# Shaping a minibinder against a Eubacteriales nucleotidyltransferase family protein

The starting design is a helical minibinder of 89 residues that cannot be placed reliably on its target, a nucleotidyltransferase family protein from Eubacteriales. All structures and binding effects here are computed, not measured.

Target sequence: METERKLDVLADIARALNQSGVTWAVGGSLLLYFKGKTGVFRDIDLMVCETDVEKLKQAMLPLGAPAPSDPNAQYRTRCFLKFTIRGVDVDVMAGFVILENGQEHDCALKPEQVAEHILVRGEDIPLQSLEDWRRYYAWMGRTSKVAMIDGKTMR

Starting design: MKKLSEEQMEKLFDILEFLAKNGFKKAADYMKKRGIDVDVSNAKDDEELYLEAFRKAFEEKFGVKFDEELEDLLEYYVFQAKELLEKNQ

Co-folded model of the target and the binder:
């Protein structure tokens, strides 16, 4: 199943990053999936502390090399890496910044913002909070995601 | 490509609300009756594959590409369809 393949990839990433001592956490649709707010996810969205970017790159090399990514005018993220690992798209952000109507919102991961830990395939997966990602999605204008988190109808 | 027109958005919402109330398979039949040729033969019971089939069919019918907001909307309604099926079982 597509979901099981993506979770296998996530577990391999987690093993590599945890062994390297990288401070990282899951966000985005995958966080919503783990928190029971959606039944699907497409990409694996990861946050990493800015001081660990090079360490993350080294740990990720056996799994795949990062590819260049196109700038997103809405996002002013200071470091954005994109990987494709066994057909699964993985977005890694360090210094995550959201641009809302010309205003910058600094959403960079700090170690104290790792809200909880779960196990996937026996690997420790650090998670960000729904409270943070609700705010991030609101700033992004992704109203369907906000509705998912709130458990509200779109119309 | 281009943004959906108001008329196209209303058609999309009609389909998505039907999906949420009736489930994936009935929604595929509903789309076909409304002239949207959807191929769900490879979707089985996989929500991700249904999502992709519905997006592809809609994009082909209206000559558009879904942006991030429209993909989020489709994902939301697919999740609601799953909850409705679980609730009514």
């Amino acid at each position: 199943m597509e979901t099981e393949r993506k979770l296998d990839v996530l577990a391999d990433i987690a093993r590599a990053l945890n062994q390297s001592g990288v401070t990282w956490a899951v966000g985005g649709s995958l966080l919503l999936y783990f928190k029971g707010k959606t039944g699907v996810f497409r990409d694996i969205d990861l946050m990493v502390c800015e001081t660990d970017v090079e360490k993350l790159k080294q740990a990720m090399l056996p799994l795949g090399a990062p590819a260049p990514s196109d700038p997103n005018a809405q996002y002013r993220t200071r470091c954005f890496l994109k990987f494709t690992i066994r057909g699964v798209d993985v977005d890694v952000m360090a210094g995550f910044v959201i641009l809302e109507n010309g205003q910058e919102h600094d959403c960079a991961l700090k170690p104290e913002q790792v809200a909880e830990h779960i196990l996937v395939r026996g690997e420790d997966i650090p998670l960000q909070s729904l409270e943070d990602w609700r705010r991030y999605y609101a700033w992004m204008g992704r109203t369907s995601k906000v509705a998912m988190i709130d458990g509200k109808t779109m119309r | 490509m281009k943004k959906l027109s108001e008329e196209q958005m209303e058609k999309l919402f009609d389909i998505l609300e039907f999906l949420a109330k009736n489930g994936f398979k009935k929604a595929a039949d509903y789309m076909k009756k409304r002239g949207i040729d959807v191929d769900v033969s490879n979707a089985k019971d996989d929500e991700e594959l249904y999502l992709e089939a519905f997006r592809k069919a809609f994009e082909e019918k209206f000559g558009v590409k879904f942006d991030e907001e429209l993909e989020d909307l489709l994902e939301y309604y697919v999740f609601q369809a799953k909850e409705l099926l679980e609730k009514n079982q």

Each candidate is made from the best design so far, the incumbent, and compared with it.

## Y76F

Q: What follows when Y76F removes a hydroxyl from the binder's fourth helix?

A: Predicted affinity rises, and Phe76 is carried forward. The binder now has a defined position, with Phe76 against target Ala147, Met148, Lys152, Thr153 and Met154. This largely nonpolar patch probably accepts a plain ring more readily than one with a polar tip.

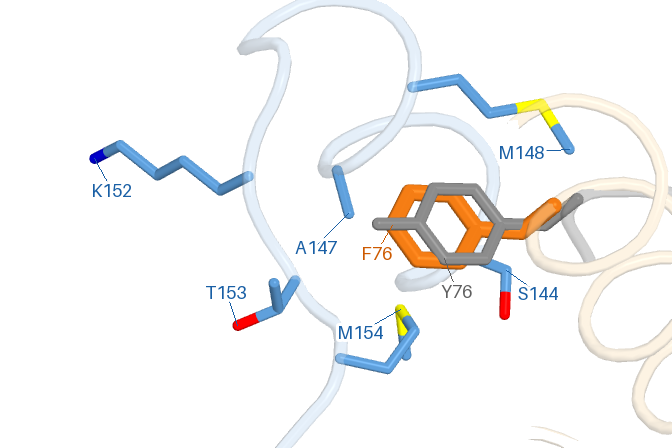
Y76F beside target Ala147, Met148, Thr153 and Met154, with the old side chain gray, the new one orange and target residues blue. Throughout, dashed lines are the polar contacts of just the one model drawn; the discussion ignores those that don't recur across predictions.

## E17L, E69P and D72N

Q: How does E17L in helix 1 fare together with E69P and D72N in helix 4?

A: The candidate ranks far lower and is dropped, its placement uncertain. In the incumbent, Glu17 forms a salt bridge with target Arg155, Asp72 pairs with target Arg142 and Lys145, and Glu69 grazes target Ser144. Lost charge pairing and a helix-distorting proline are both plausible causes.

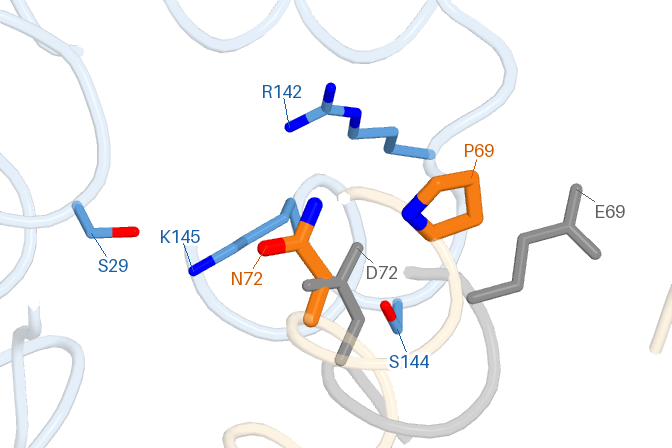
D72N and E69P, with target Arg142, Ser144 and Lys145.

## F24K and E83K

Q: What comes of adding lysines through F24K in helix 2 and E83K in helix 4?

A: This design is predicted to bind better, so both replacements stay. Neither position holds a steady contact with the target before or after, and binder Glu17 stops resting against target Arg155 while keeping its salt bridge. The contacts do not explain the gain.

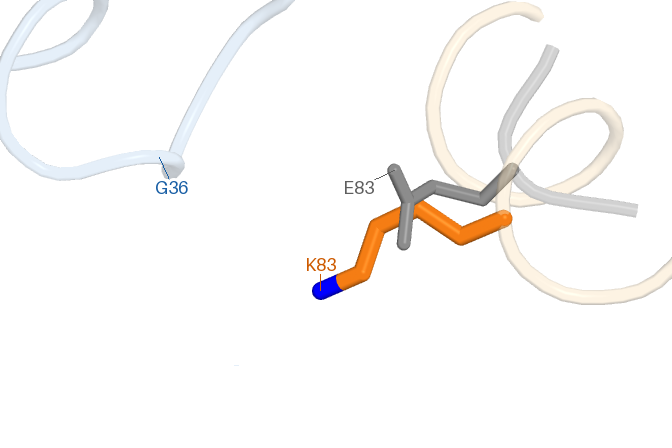
E83K, with target Gly36.

## E17D

Q: Does shortening an acidic side chain in helix 1, by E17D, matter?

A: Predicted affinity falls, and the binder keeps Glu17. Glutamate forms a salt bridge with target Arg155, whereas aspartate finds no lasting partner. The charge is unchanged, so shorter reach is the likely problem.

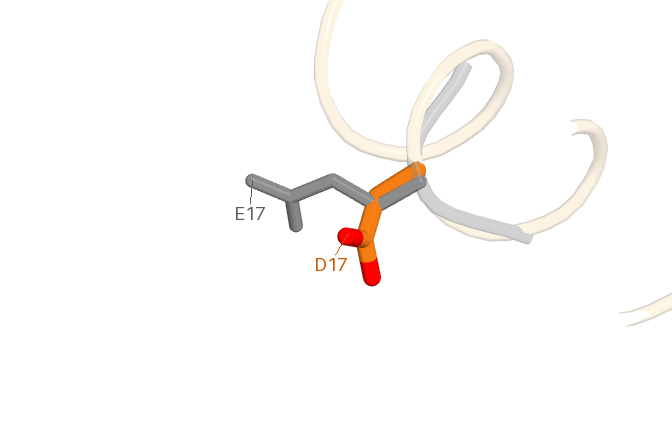
E17D, with the old binder laid onto the new pose and no target residue near enough to draw.

## E47I and E75H

Q: What happens with E47I in helix 3 and E75H in helix 4?

A: The pair is expected to reduce affinity sharply and is discarded. The incumbent's Glu47 lies against target Gly39 and Val40. Its Glu75 hydrogen-bonds to target Thr38, touches Val40 and Met148, and pairs with Lys145. The candidate cannot be positioned with confidence, perhaps because those polar links are disrupted, though either replacement could be responsible.

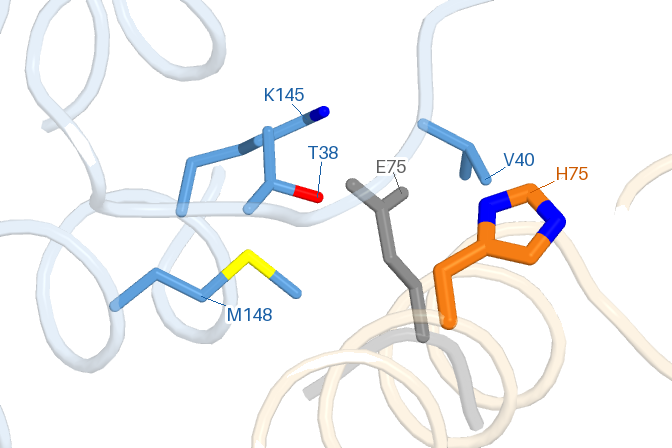
E75H, with target Thr38, Val40, Lys145 and Met148.

## F13A, D46G and F79L

Q: How do F13A in helix 1, D46G in a loop and F79L in helix 4 perform together?

A: They rank far lower, and the incumbent stands. Its Phe13 leans on target Arg155, Phe79 covers target Lys37, Thr38 and Gly39, and Asp46 only brushes target Met1. No dependable arrangement emerges for the candidate. Losing broad aromatic surfaces may be the cause, and glycine could also loosen the loop.

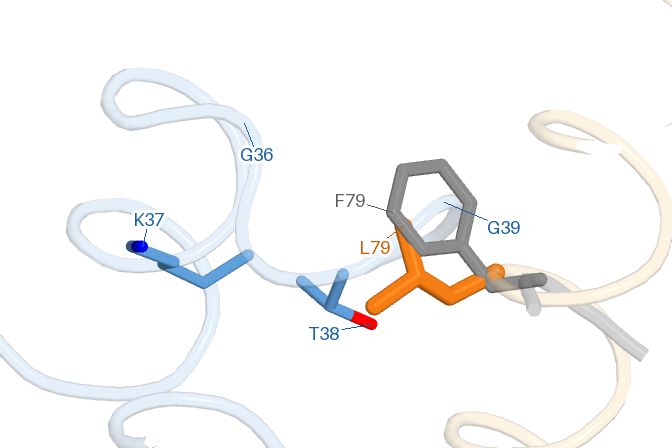
F79L, with target Gly36, Lys37, Thr38 and Gly39.

## Y77W

Q: What does a larger ring in helix 4, from Y77W, do?

A: The candidate is predicted to bind worse, so Tyr77 remains. That tyrosine sits against target Met154, while with tryptophan the binder's placement becomes unclear. The bulkier ring may fit this spot poorly.

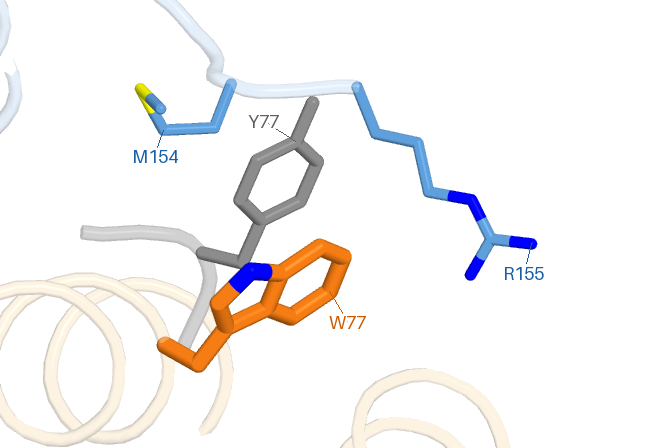
Y77W, with target Met154 and Arg155.

## E75K and F76Y

Q: In helix 4, E75K reverses a charge and F76Y restores a hydroxyl. What is the result?

A: Predicted affinity falls steeply, and neither is kept. The binder loses its well-defined position. Lysine replaces the acid that pairs with target Lys145, plausibly causing repulsion, while tyrosine undoes the earlier favorable change beside target Ala147 and Met148.

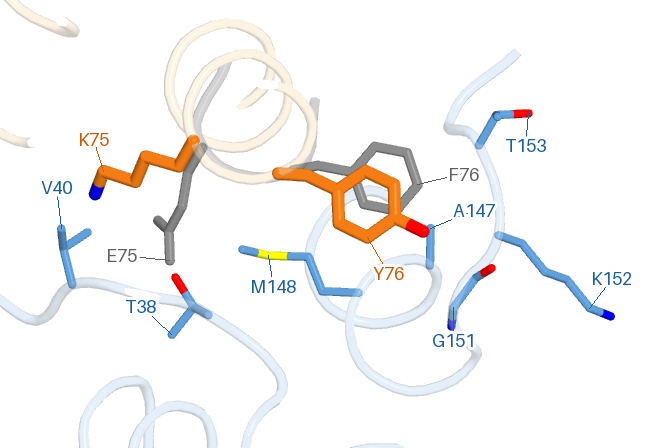
F76Y and E75K, with target Thr38, Val40, Ala147, Met148 and Thr153.

## E75D and F76L

Q: What if the same positions take smaller side chains, through E75D and F76L?

A: Predicted affinity rises greatly, making this the incumbent. Binder Asp75 stays against target Val40 but gives up Thr38 and Met148, and its salt bridge moves from Lys145 to Arg42. Binder Leu76 retains target Ala147, Met148 and Thr153, exchanging Lys152 for Met154.

Nearby, binder Tyr77 now meets target Thr153 and hydrogen-bonds to the Met154 backbone, and binder Glu48 takes over from Glu47 against target Val40. The smaller pair may let the helix settle more snugly, but neither replacement can be credited alone.

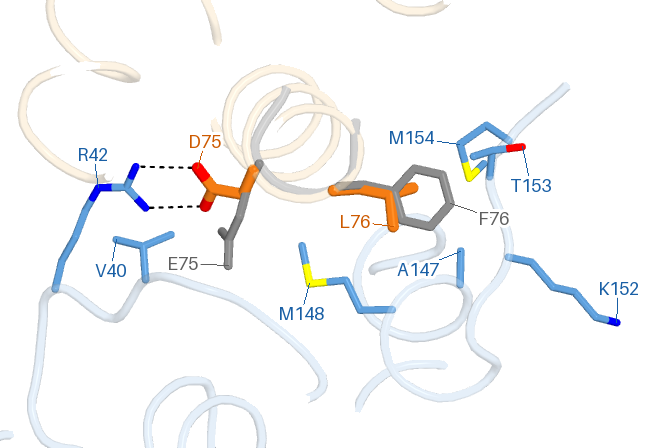
F76L and E75D, with target Val40, Arg42, Ala147, Met148 and Met154.

## D75E and L76Y

Q: How does the design respond when D75E and L76Y bring back the starting residues?

A: It ranks far lower, so Asp75 and Leu76 stay. Binder Glu75 returns to target Thr38, Met148 and Lys145, leaving target Arg42 to binder Glu71. Tyr76 hydrogen-bonds to the backbone of target Lys152 and Thr153 but loses Ala147. Binder Tyr77 loses its contact with target Thr153 and its bond to Met154, and binder Glu10 parts from target Arg155. The new hydrogen bonds apparently do not repay what is displaced.

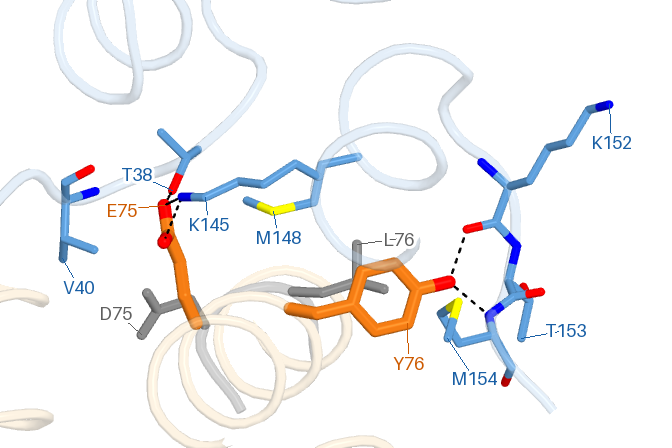
L76Y and D75E, with target Thr38, Lys145, Met148, Lys152 and Thr153.

## V40I

Q: What is the effect of V40I, which adds a carbon to a side chain in a binder loop?

A: Predicted affinity is essentially unchanged, and the incumbent stays. Neither valine nor isoleucine engages the target steadily from here, which fits a neutral result.

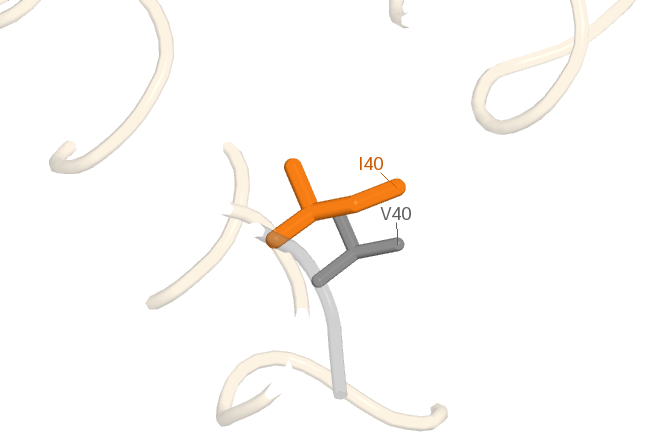
V40I in the binder, with no target residue close enough to show.

## F13L and E47Q

Q: Where does a candidate with F13L in helix 1 and E47Q in helix 3 rank?

A: It ranks lower and is set aside. Leu13 still touches target Arg155 and adds Met154, but Gln47 loses the contact with target Gly39. Binder Glu48 also leaves target Val40 and its salt bridge with Lys6, although it escapes the like charge of Glu2. The cost may lie in helix 3, but the replacements are not tested separately.

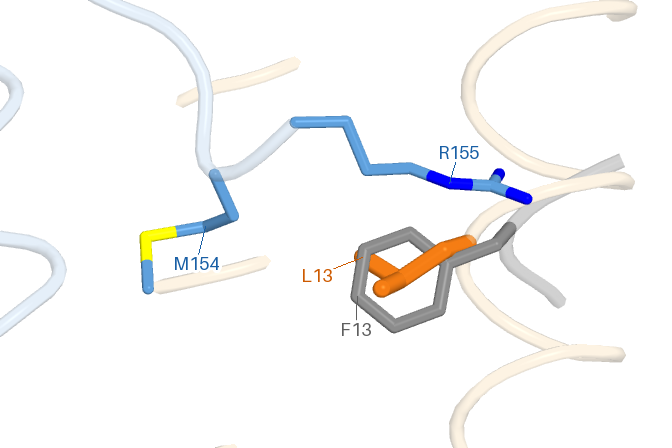
F13L, with target Met154 and Arg155.

## V40I, E69H and L84N

Q: What happens when the loop replacement V40I comes with E69H and L84N in helix 4?

A: The set is expected to enhance affinity, and all three are carried forward. Where binder Glu69 only skims target Ser144, His69 rests against target Arg142. Binder positions 40 and 84 have no steady target contact in either form. As V40I is neutral alone, histidine is a plausible contributor, though L84N cannot be excluded.

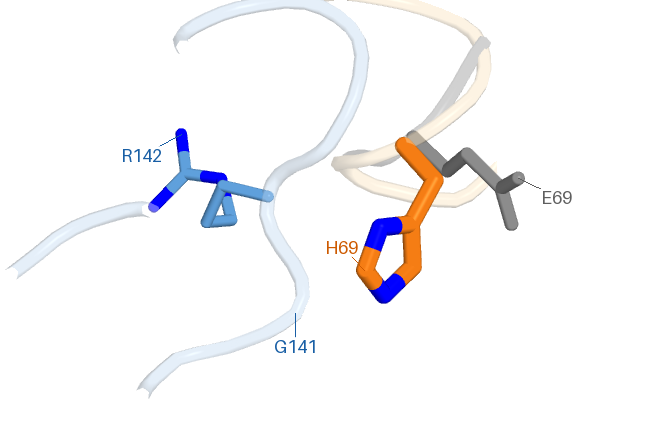
E69H, with target Gly141 and Arg142.

## E10Y and E48H

Q: E10Y in helix 1 and E48H in helix 3 exchange acids for rings. How do they fare?

A: The candidate is predicted to bind far worse and is rejected. Tyr10 lacks the salt bridge from Glu10 to target Arg155. His48 loses the bridge to target Lys6 and only brushes Val40 and Arg42, where Glu48 sits closely. Binder Tyr77 also loses a hydrogen bond to the target's Arg155 backbone. Together, these losses suggest that charge pairing matters here.

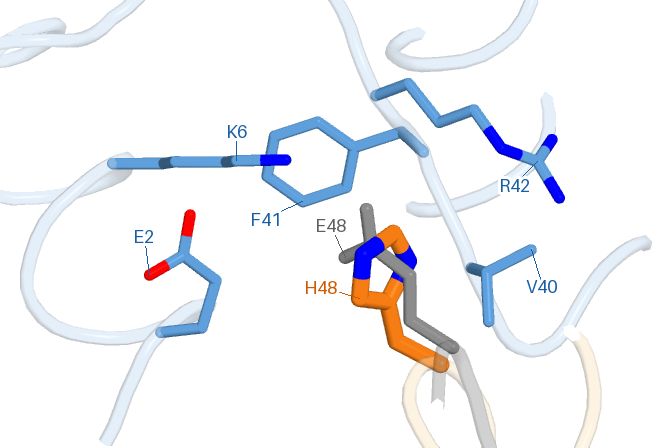
E48H, with target Glu2, Lys6, Val40 and Arg42.

## D75E and F79T

Q: What do D75E and F79T, a longer acid and a small polar residue in helix 4, produce?

A: Predicted affinity falls, and the incumbent is retained. Glu75 again pairs with target Lys145 instead of Arg42. Thr79 hydrogen-bonds to target Thr38 and the Gly39 backbone, but covers less of the loop than Phe79, which spans Gly36 to Gly39. Binder Glu47 regains target Val40, while target Arg42 gains a bridge to binder Glu71 and a nearby like charge in binder Arg55. Reduced packing and rearranged charges may both contribute.

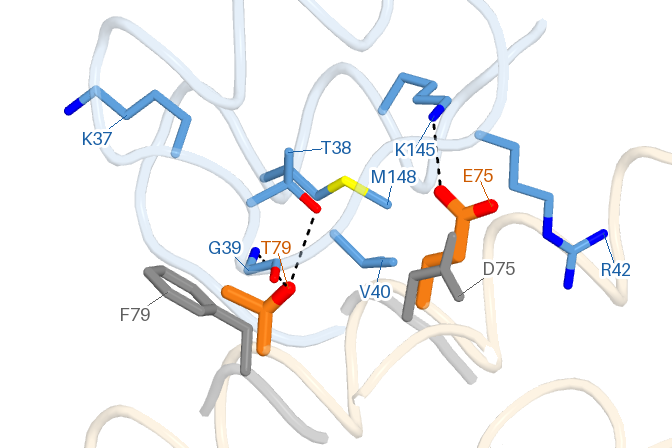
F79T and D75E, with target Thr38, Gly39, Val40, Arg42 and Lys145.

## What this target wants from a binder

The best design carries F24K, V40I, E69H, E75D, Y76L, E83K and L84N. It ranks far higher than the start and has a confidently predicted interface.

Final design: MKKLSEEQMEKLFDILEFLAKNGKKKAADYMKKRGIDVDISNAKDDEELYLEAFRKAFEEKFGVKFDEHLEDLLDLYVFQAKKNLEKNQ

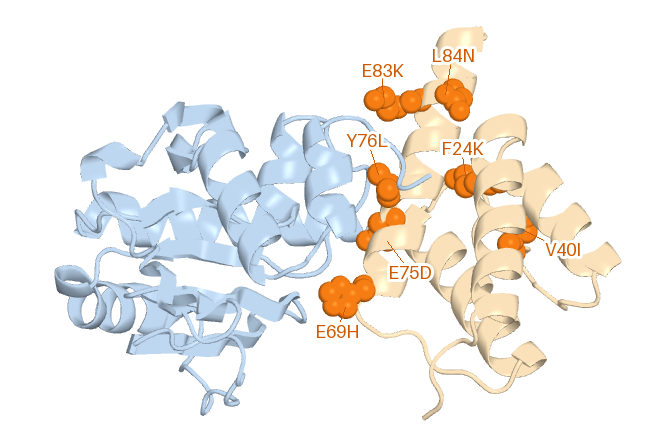
The whole final complex, with the target pale blue, the binder pale orange and side chains that differ from the start as orange spheres.

The predictions favor an interface centered on helix 4. Binder position 76 suits a nonpolar side chain against target Ala147, Met148 and Met154, with leucine doing best in partnership with Asp75, which faces target Arg42. Tyr77 supplies hydrogen bonds to the target backbone, Phe79 covers the target's Gly36 to Gly39 loop, and Phe13 adds packing from helix 1.

Around these, the favored design matches binder acids to target bases: Glu10 and Glu17 to Arg155, Glu48 to Lys6, Glu68 to Arg142, and Asp72 to Arg142 and Lys145. Binder His69 also lies against target Arg142.

The predictions argue against a shorter acid at 17, tyrosine at 76 and tryptophan at 77. On the less direct evidence of combined replacements, they also disfavor removing or reversing salt-bridging charges, lengthening Asp75, shrinking Phe13 or Phe79, and putting proline in helix 4.